# Fitting a helical minibinder to thioredoxin

The binder covered a surface of Berkelbacteria bacterium thioredoxin made mostly of loops: a tryptophan and a proline around the active-site cysteines, and neighboring stretches that offer hydrophobic side chains and exposed backbone. All structures and binding changes described here were computed, not measured.

Target sequence: MSHVTSVTDAEFSTKVLEASKTKPVVVDFWAEWCGPCVAMAPTLEAVSAQFSDQVSFYKHNVDEQPLSPQQYSVMSIPTLIFFKNGLPASQLVGLVEKETLIKQVEQLIG

Starting binder, 84 residues: LEELIRELQKLAFRIRSAIANFKNLTQMYARAYRSSKSASTSKAQKKKDRAFMRELEALIPEDIRQYILSEKMFEEVFAEFKAA

Computed backbone of the complex, before any changes:
């Protein structure tokens, strides 16, 4: 079962911002034309499965859902934004290795 | 009008992402390559480095890969990461 599900602009406040006040949230900003975004998906799924009890993971298609990328100044993809306490806490820009992602998730849990 | 501006912004975003990703991918490839050839790198890490390089090659256009992998082009592209 996939632990990385889609989130829309309309759902963002509830599923990401409000939810992050009790359980941290990671959002993967991506698009179909972005080869590195697609290549990162297996890594993101593996890490999301490892931390599913502690962190929620979403993906956000920037082509279909343009408002949240604009609001959070996403200038390129892939970009992962880490949310805690209703606010963006950190981000990773570009393709990252699994070890880097795990480290950032562990810091988010903290 | 507004629609045209929005389409131009989408194109700029895609171009910006492509440039950023190319830089990131080539830097990651060069780091993995240097690690895989270093005597101080463990055998286990060298195996990871080679697997990661193969993954990165899938993300680089075939024409570009041949130039990046050639000894001369690879050295020219990644000269700043090369031990002098």
């Amino acid at each position: 079962m996939s632990h990385v599900t889609s989130v829309t602009d309309a759902e963002f406040s509830t599923k990401v911002l409000e939810a992050s006040k009790t359980k941290p949230v990671v959002v993967d900003f991506w698009a179909e034309w972005c080869g590195p975004c697609v290549a990162m998906a297996p890594t993101l799924e593996a890490v999301s499965a490892q931390f599913s009890d502690q962190v929620s993971f979403y993906k956000h298609n920037v082509d279909e859902q343009p408002l949240s990328p604009q609001q959070y100044s996403v200038m390129s993809i892939p970009t992962l934004i880490f949310f805690k306490n209703g606010l963006p806490a950190s981000q990773l820009v570009g393709l990252v290795e699994k070890e880097t992602l795990i480290k950032q998730v562990e810091q988010l849990i903290g | 009008l507004e629609e045209l501006i929005r389409e131009l912004q989408k194109l700029a975003f895609r171009i910006r992402s492509a440039i950023a990703n190319f830089k990131n991918l080539t830097q990651m490839y060069a780091r993995a390559y240097r690690s895989s050839k270093s005597a101080s790198t463990s055998k286990a890490q060298k195996k990871k480095d080679r697997a990661f390089m193969r993954e990165l090659e899938a993300l680089i256009p075939e024409d570009i890969r041949q130039y990046i992998l050639s000894e001369k082009m690879f050295e020219e592209v990644f000269a700043e990461f090369k031990a002098a």

The binder's first helix made most of the contacts. Its Phe13 lay against target Trp33, Val62 and the loop from Val74 to Ile77, while its Arg16, Ser17, Asn21 and Asn24 hydrogen-bonded to the target's backbone. Each variant was built on the running best, initially this design, and compared with it.

## The target backbone at Ile77 and Leu95

The first variant combined Ser17Val, Asn21Met and Phe52Arg, and computed binding went down sharply. Binder Ser17 and Asn21 had both hydrogen-bonded to the backbone of target Ile77, and Phe52, on the second helix, had rested against target Glu97. The variant could not be placed reliably, so its contacts are unknown. Valine and methionine side chains cannot replace those bonds, which may explain the drop.

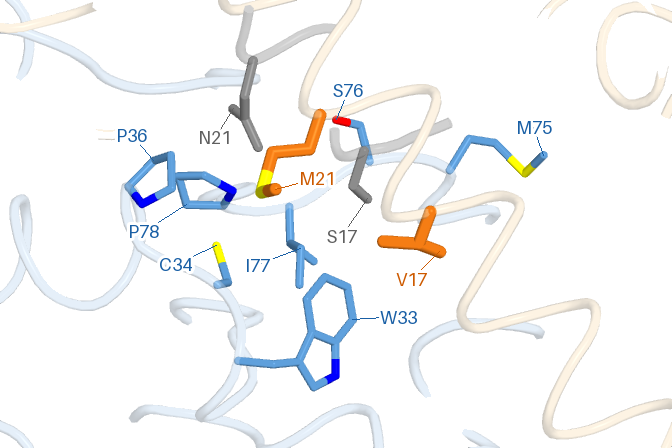
Asn21Met and Ser17Val near target Trp33, Pro36 and Ile77, with old side chains gray, new ones orange and target residues blue. In every panel, a dashed line is a polar contact in that particular model; some don't hold up in repeat predictions, and the text doesn't count them.

Ser17Gly, Asn24Lys and Phe52Asn were together strongly disfavored by the calculation. No dependable complex emerged. Glycine removed the hydroxyl that had reached target Ile77 and tends to loosen helices, while lysine replaced the amide bonded to the backbone of target Leu95. Either loss could have mattered.

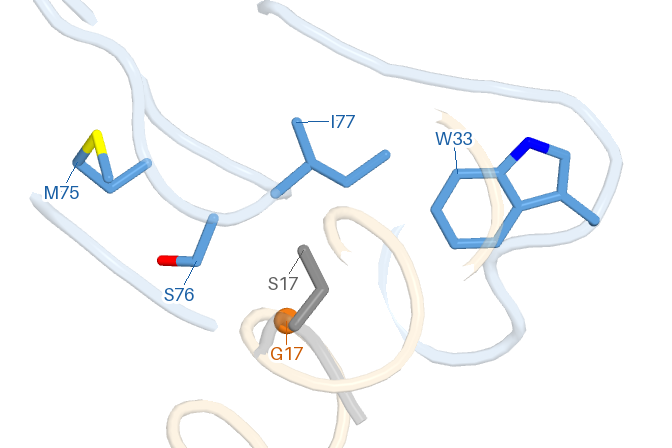
Ser17Gly beside target Trp33, Ser76 and Ile77.

With Asn24Gln, Pro61Ala and Glu62Asp, the design came out far ahead in the prediction. Binder Gln24, one methylene longer than asparagine, kept the bond to target Leu95 and also settled against target Gly94 and Leu95. On the second helix, position 61 made no lasting contact before or after, although removing proline may have steadied the helix, and Asp62 now grazed target Gly35. Elsewhere, binder Arg14 gained a salt bridge to target Asp63, and binder Phe52 left target Glu97. No single substitution can take the credit; all three entered the running best.

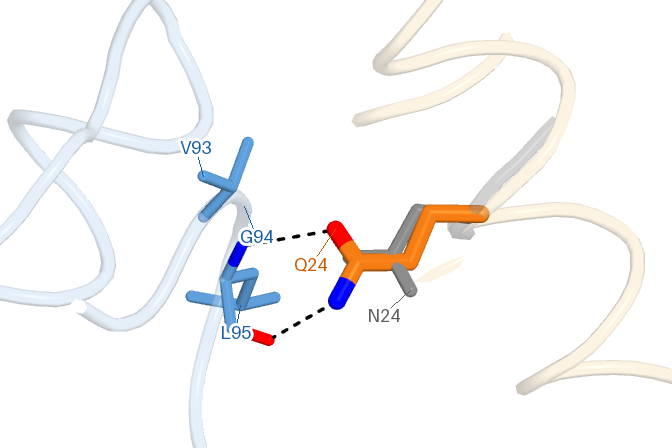
Asn24Gln beside target Val93, Gly94 and Leu95.

## Around target Trp33 and Pro36

Ala18His, Phe22Tyr, Leu25Met and Lys82Leu came next, and computed binding went up. Binder His18 leaned on target Trp33, where alanine had made no stable contact. The flexible Met25 fitted against target Pro36, which leucine had only brushed. Binder positions 22 and 82 stayed off the target, and the Arg14 salt bridge disappeared. Better coverage of the two target rings plausibly drove the gain, and all four substitutions were carried forward in the running best.

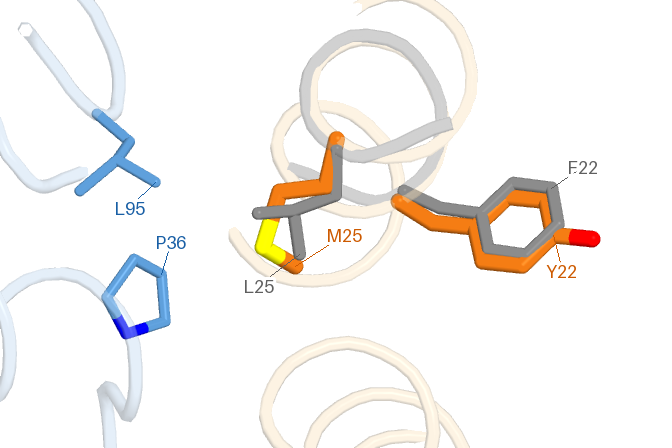
Leu25Met and Phe22Tyr with target Pro36 and Leu95.

A variant carrying Arg14Ile, Asn21Tyr, Phe52Lys and Leu59Trp fell far behind in the prediction. Its position on the target was uncertain. Binder Asn21 had sat against target Pro36 while bonding to Ile77, and binder Leu59 had covered target Gly35 and Ala39. Large aromatic rings may not fit so close to the target's main chain.

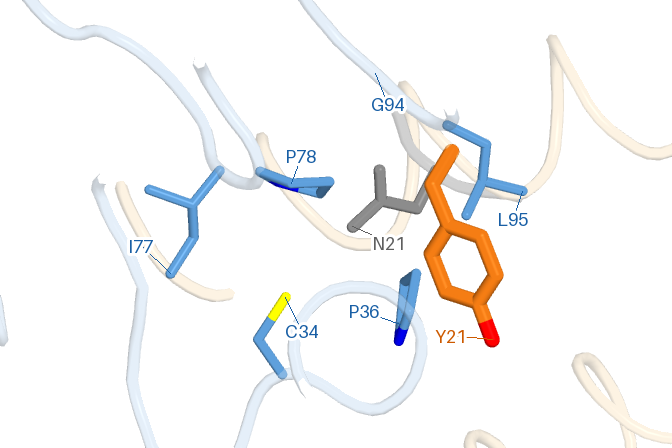
Asn21Tyr among target Cys34, Pro36, Ile77 and Pro78.

The combination of Arg16Tyr, Ser17Met, Asn21Tyr and Phe52Asn was computed to be highly unfavorable. It replaced the binder side chains that had bonded to the backbone of target Met75 and Ile77, and gave no trustworthy binding mode. Burying backbone polar groups without partners is costly, which offers one likely reason.

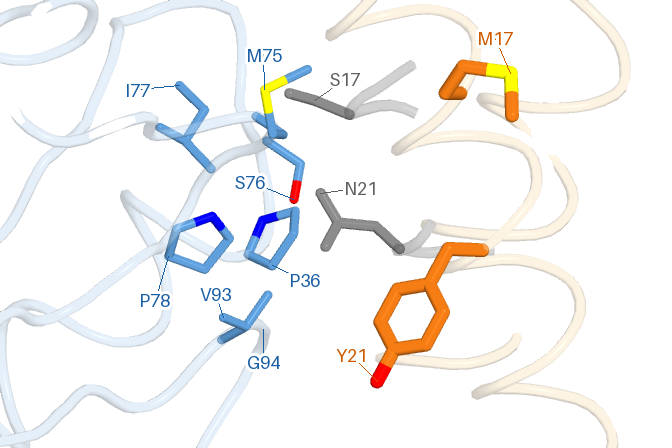
Ser17Met and Asn21Tyr, overlaid on the earlier design's pose, near target Pro36, Ser76 and Ile77.

The calculation strongly disfavored Arg14Tyr, His18Ile and Asn21Tyr as a set. Binder Arg14 and His18 had both lain against target Trp33, and what their replacements did could not be established. Asn21Tyr was shared with the previous two variants, making it a suspect, though it was never tested alone.

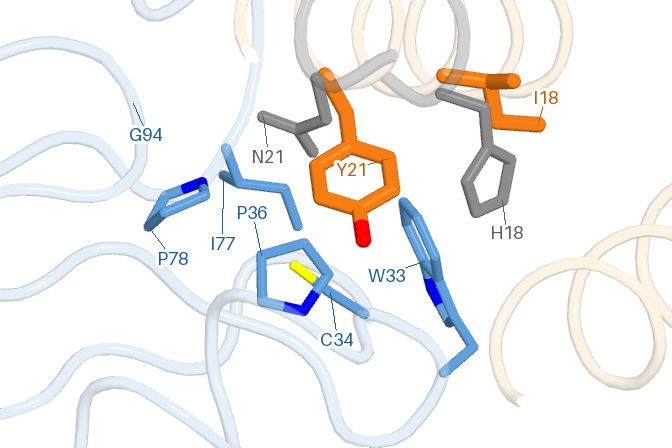
Asn21Tyr and His18Ile near target Trp33, Pro36 and Ile77.

After Ser17Pro, Met28Tyr, Glu55Ile and Leu59Ser, computed binding went down steeply. The model found no convincing arrangement. Proline lacks serine's hydroxyl and may have distorted the first helix opposite target Trp33 and Ile77. The variant also altered binder Met28, which had covered target Leu95, and shrank the hydrophobic side chain facing target Gly35 and Ala39.

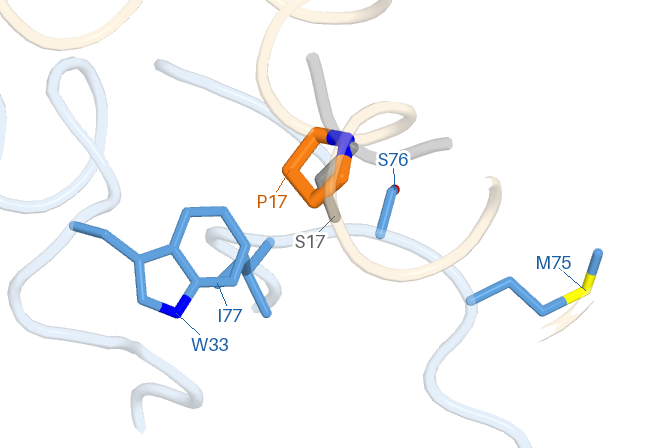
Ser17Pro beside target Trp33, Ser76 and Ile77.

## The patch by target Val62 and Asp63

Lys10Met, Arg14Gln and Glu55Asp left computed binding about level, and were not kept. Binder Gln14 lay on target Trp33 as arginine had, suggesting that this contact needs no positive charge. Binder residue 10 skimmed target Asp63 as either lysine or methionine, and the shorter Asp55 gave up a marginal contact with target Ala39.

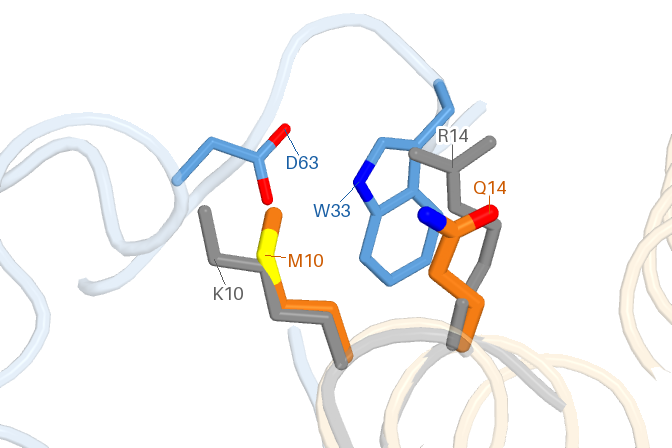
Arg14Gln and Lys10Met with target Trp33 and Asp63.

Phe13Leu, Glu55Leu and Ala58Arg came out roughly even in the prediction, so the running best stood. Binder Leu13 still met target Val62, Met75 and Ser76 but lost Trp33, Val74 and Ile77. Binder Leu55 and Arg58 made no lasting contact. New hydrogen bonds, from binder Gln9 to target Gln70 and from binder Lys10 to the backbone of target Asp63, may have offset the lost packing.

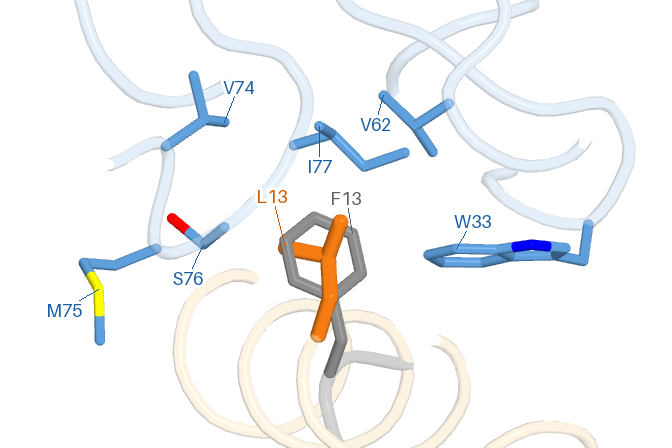
Phe13Leu among target Trp33, Val62 and Val74 through Ile77.

Phe13Lys, Arg14Phe, Met28Leu and Gln66Met were computed to be very unfavorable together. With no reliable complex to inspect, the best clue is the largely hydrophobic patch that binder Phe13 had occupied. Leucine had been tolerated there, whereas lysine would bring a charge that is costly to bury. The other substitutions, facing target Trp33 and Leu95, may have contributed.

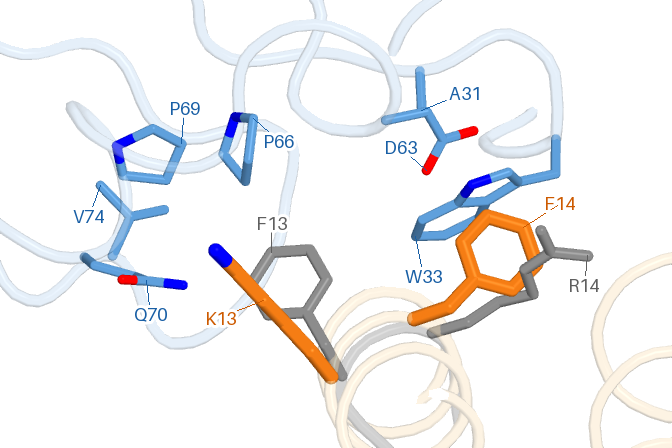
Phe13Lys and Arg14Phe, overlaid on the earlier design's pose, near target Trp33, Asp63 and Val74.

## Along the binder's first helix

Arg14Leu, His18Phe, Gln24His and Asp62Glu put the design far behind in the prediction. Its placement was left unresolved. A rigid histidine may be unable to reproduce both the packing and the backbone bond of binder Gln24 at target Leu95, but two partners of target Trp33 changed at the same time.

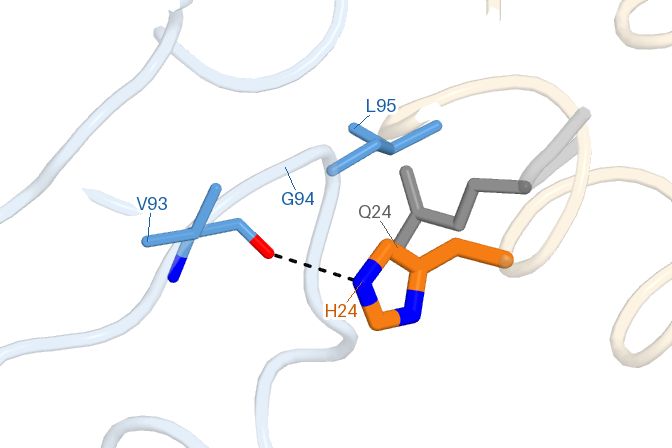
Gln24His beside target Val93, Gly94 and Leu95.

The variant with Phe13Pro, His18Arg, Gln24Asn and Met25Ala was heavily disfavored by the calculation. No credible docking resulted. Proline took away the binder's broadly packed ring and probably disturbed the helix, while alanine would hardly reach target Pro36 as methionine had.

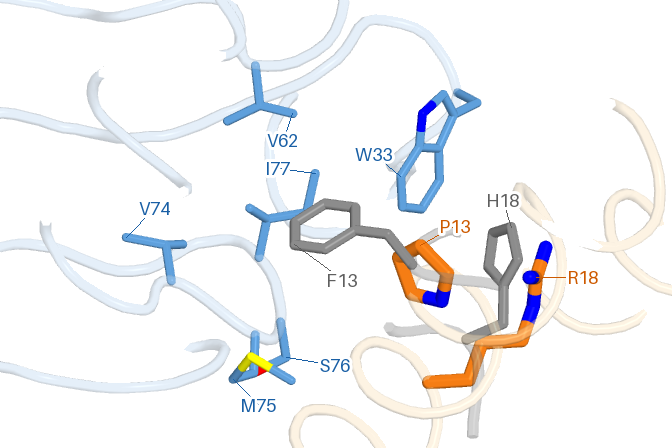
Phe13Pro and His18Arg near target Trp33, Val62 and Met75.

Ser17Thr, Gln24Asn and Asp63Asn made little difference to computed binding and were not carried forward. Binder Thr17, which retains a hydroxyl, kept the bond to target Ile77 and added packing against it. Binder Asn24 kept its bond to target Leu95 but lost glutamine's packing, and the binder's own residue 63 stayed off the interface. Binder Met28 picked up target Val96 and Glu97, binder Phe52 regained Glu97, and binder Phe13 lost target Val74. These shifts may have canceled out, or Gln24 may have supplied little of the earlier gain.

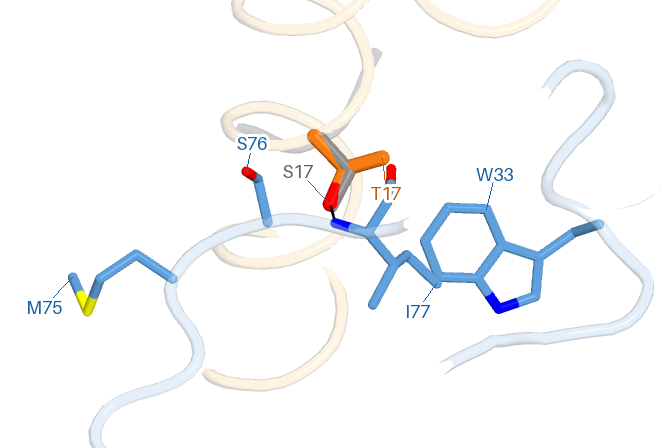
Ser17Thr beside target Trp33, Ser76 and Ile77.

With Arg14Gln, His18Asn, Ala20Gln and Leu56Phe, computed binding went down by a wide margin. Binder Gln14 again held its contact with target Trp33, but Asn18 only grazed the ring that histidine had covered. Binder Gln20 brushed target Val93 as well as Ser76, and Phe56 pressed on target Leu95, which leucine had scarcely reached. Thinner coverage of Trp33 may have contributed, but the contacts do not explain so large a drop.

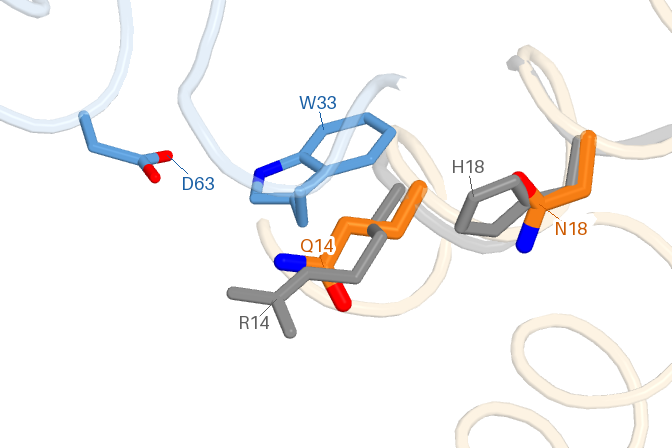
Arg14Gln and His18Asn with target Trp33 and Asp63.

Phe13Tyr, Arg14Val, Arg16Val and Leu59Phe came out far behind in the prediction. The new contacts could not be modeled with confidence. Valine cannot make the side-chain bond from binder Arg16 to the backbone of target Met75, and two β-branched residues may have weakened the helix. Tyrosine also added a hydroxyl at a position facing mostly hydrophobic residues.

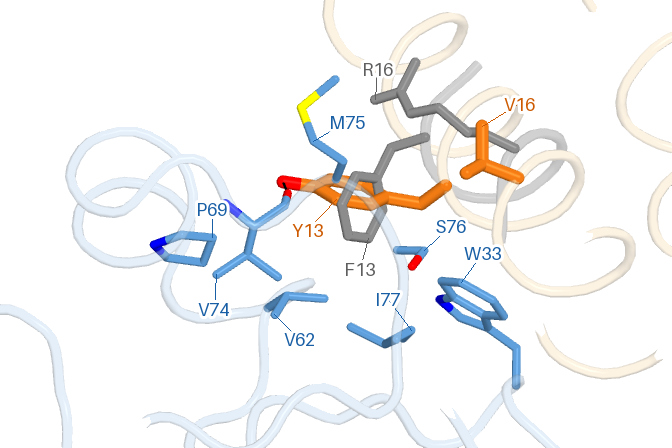
Phe13Tyr and Arg16Val near target Trp33, Val62, Val74 and Met75.

## What this thioredoxin surface asks of a binder

The best design overall was the fourth variant, far ahead of the start in the prediction and with a confidently modeled interface. It carried Ala18His, Phe22Tyr, Asn24Gln, Leu25Met, Pro61Ala, Glu62Asp and Lys82Leu.

Final binder: LEELIRELQKLAFRIRSHIANYKQMTQMYARAYRSSKSASTSKAQKKKDRAFMRELEALIADDIRQYILSEKMFEEVFAEFLAA

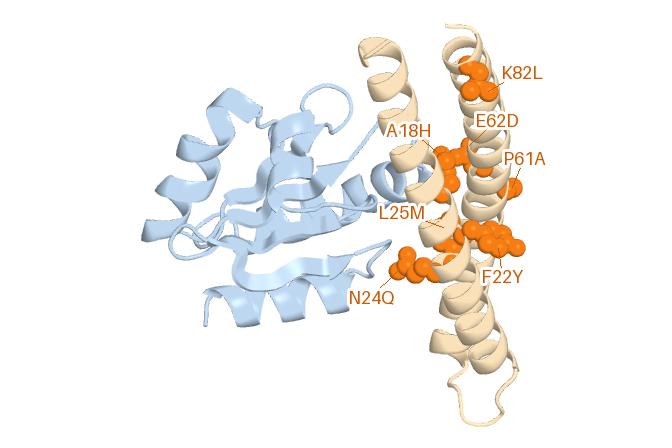
The final complex, with the target pale blue, the binder pale orange and side chains that differ from the start as orange spheres.

The predictions favor a helix whose polar side chains bond to the target's loop backbone: Arg16 to target Met75, a small hydroxyl residue at 17 (serine or threonine) and Asn21 to target Ile77, and an amide at 24 (glutamine or asparagine) to target Leu95.

Around those bonds, they favor close packing. Binder position 13 suits phenylalanine, with leucine tolerated. His18 and either arginine or glutamine at 14 cover target Trp33. Binder Met25 meets target Pro36, Met28 meets target Leu95, and Leu59 meets target Gly35 and Ala39.

The calculations disfavored variants with proline in the first helix, a charge at 13, bulky replacements at 17 or 21, or the loss of a backbone-bonding side chain. Because substitutions always came in groups, these preferences are inferences from combinations.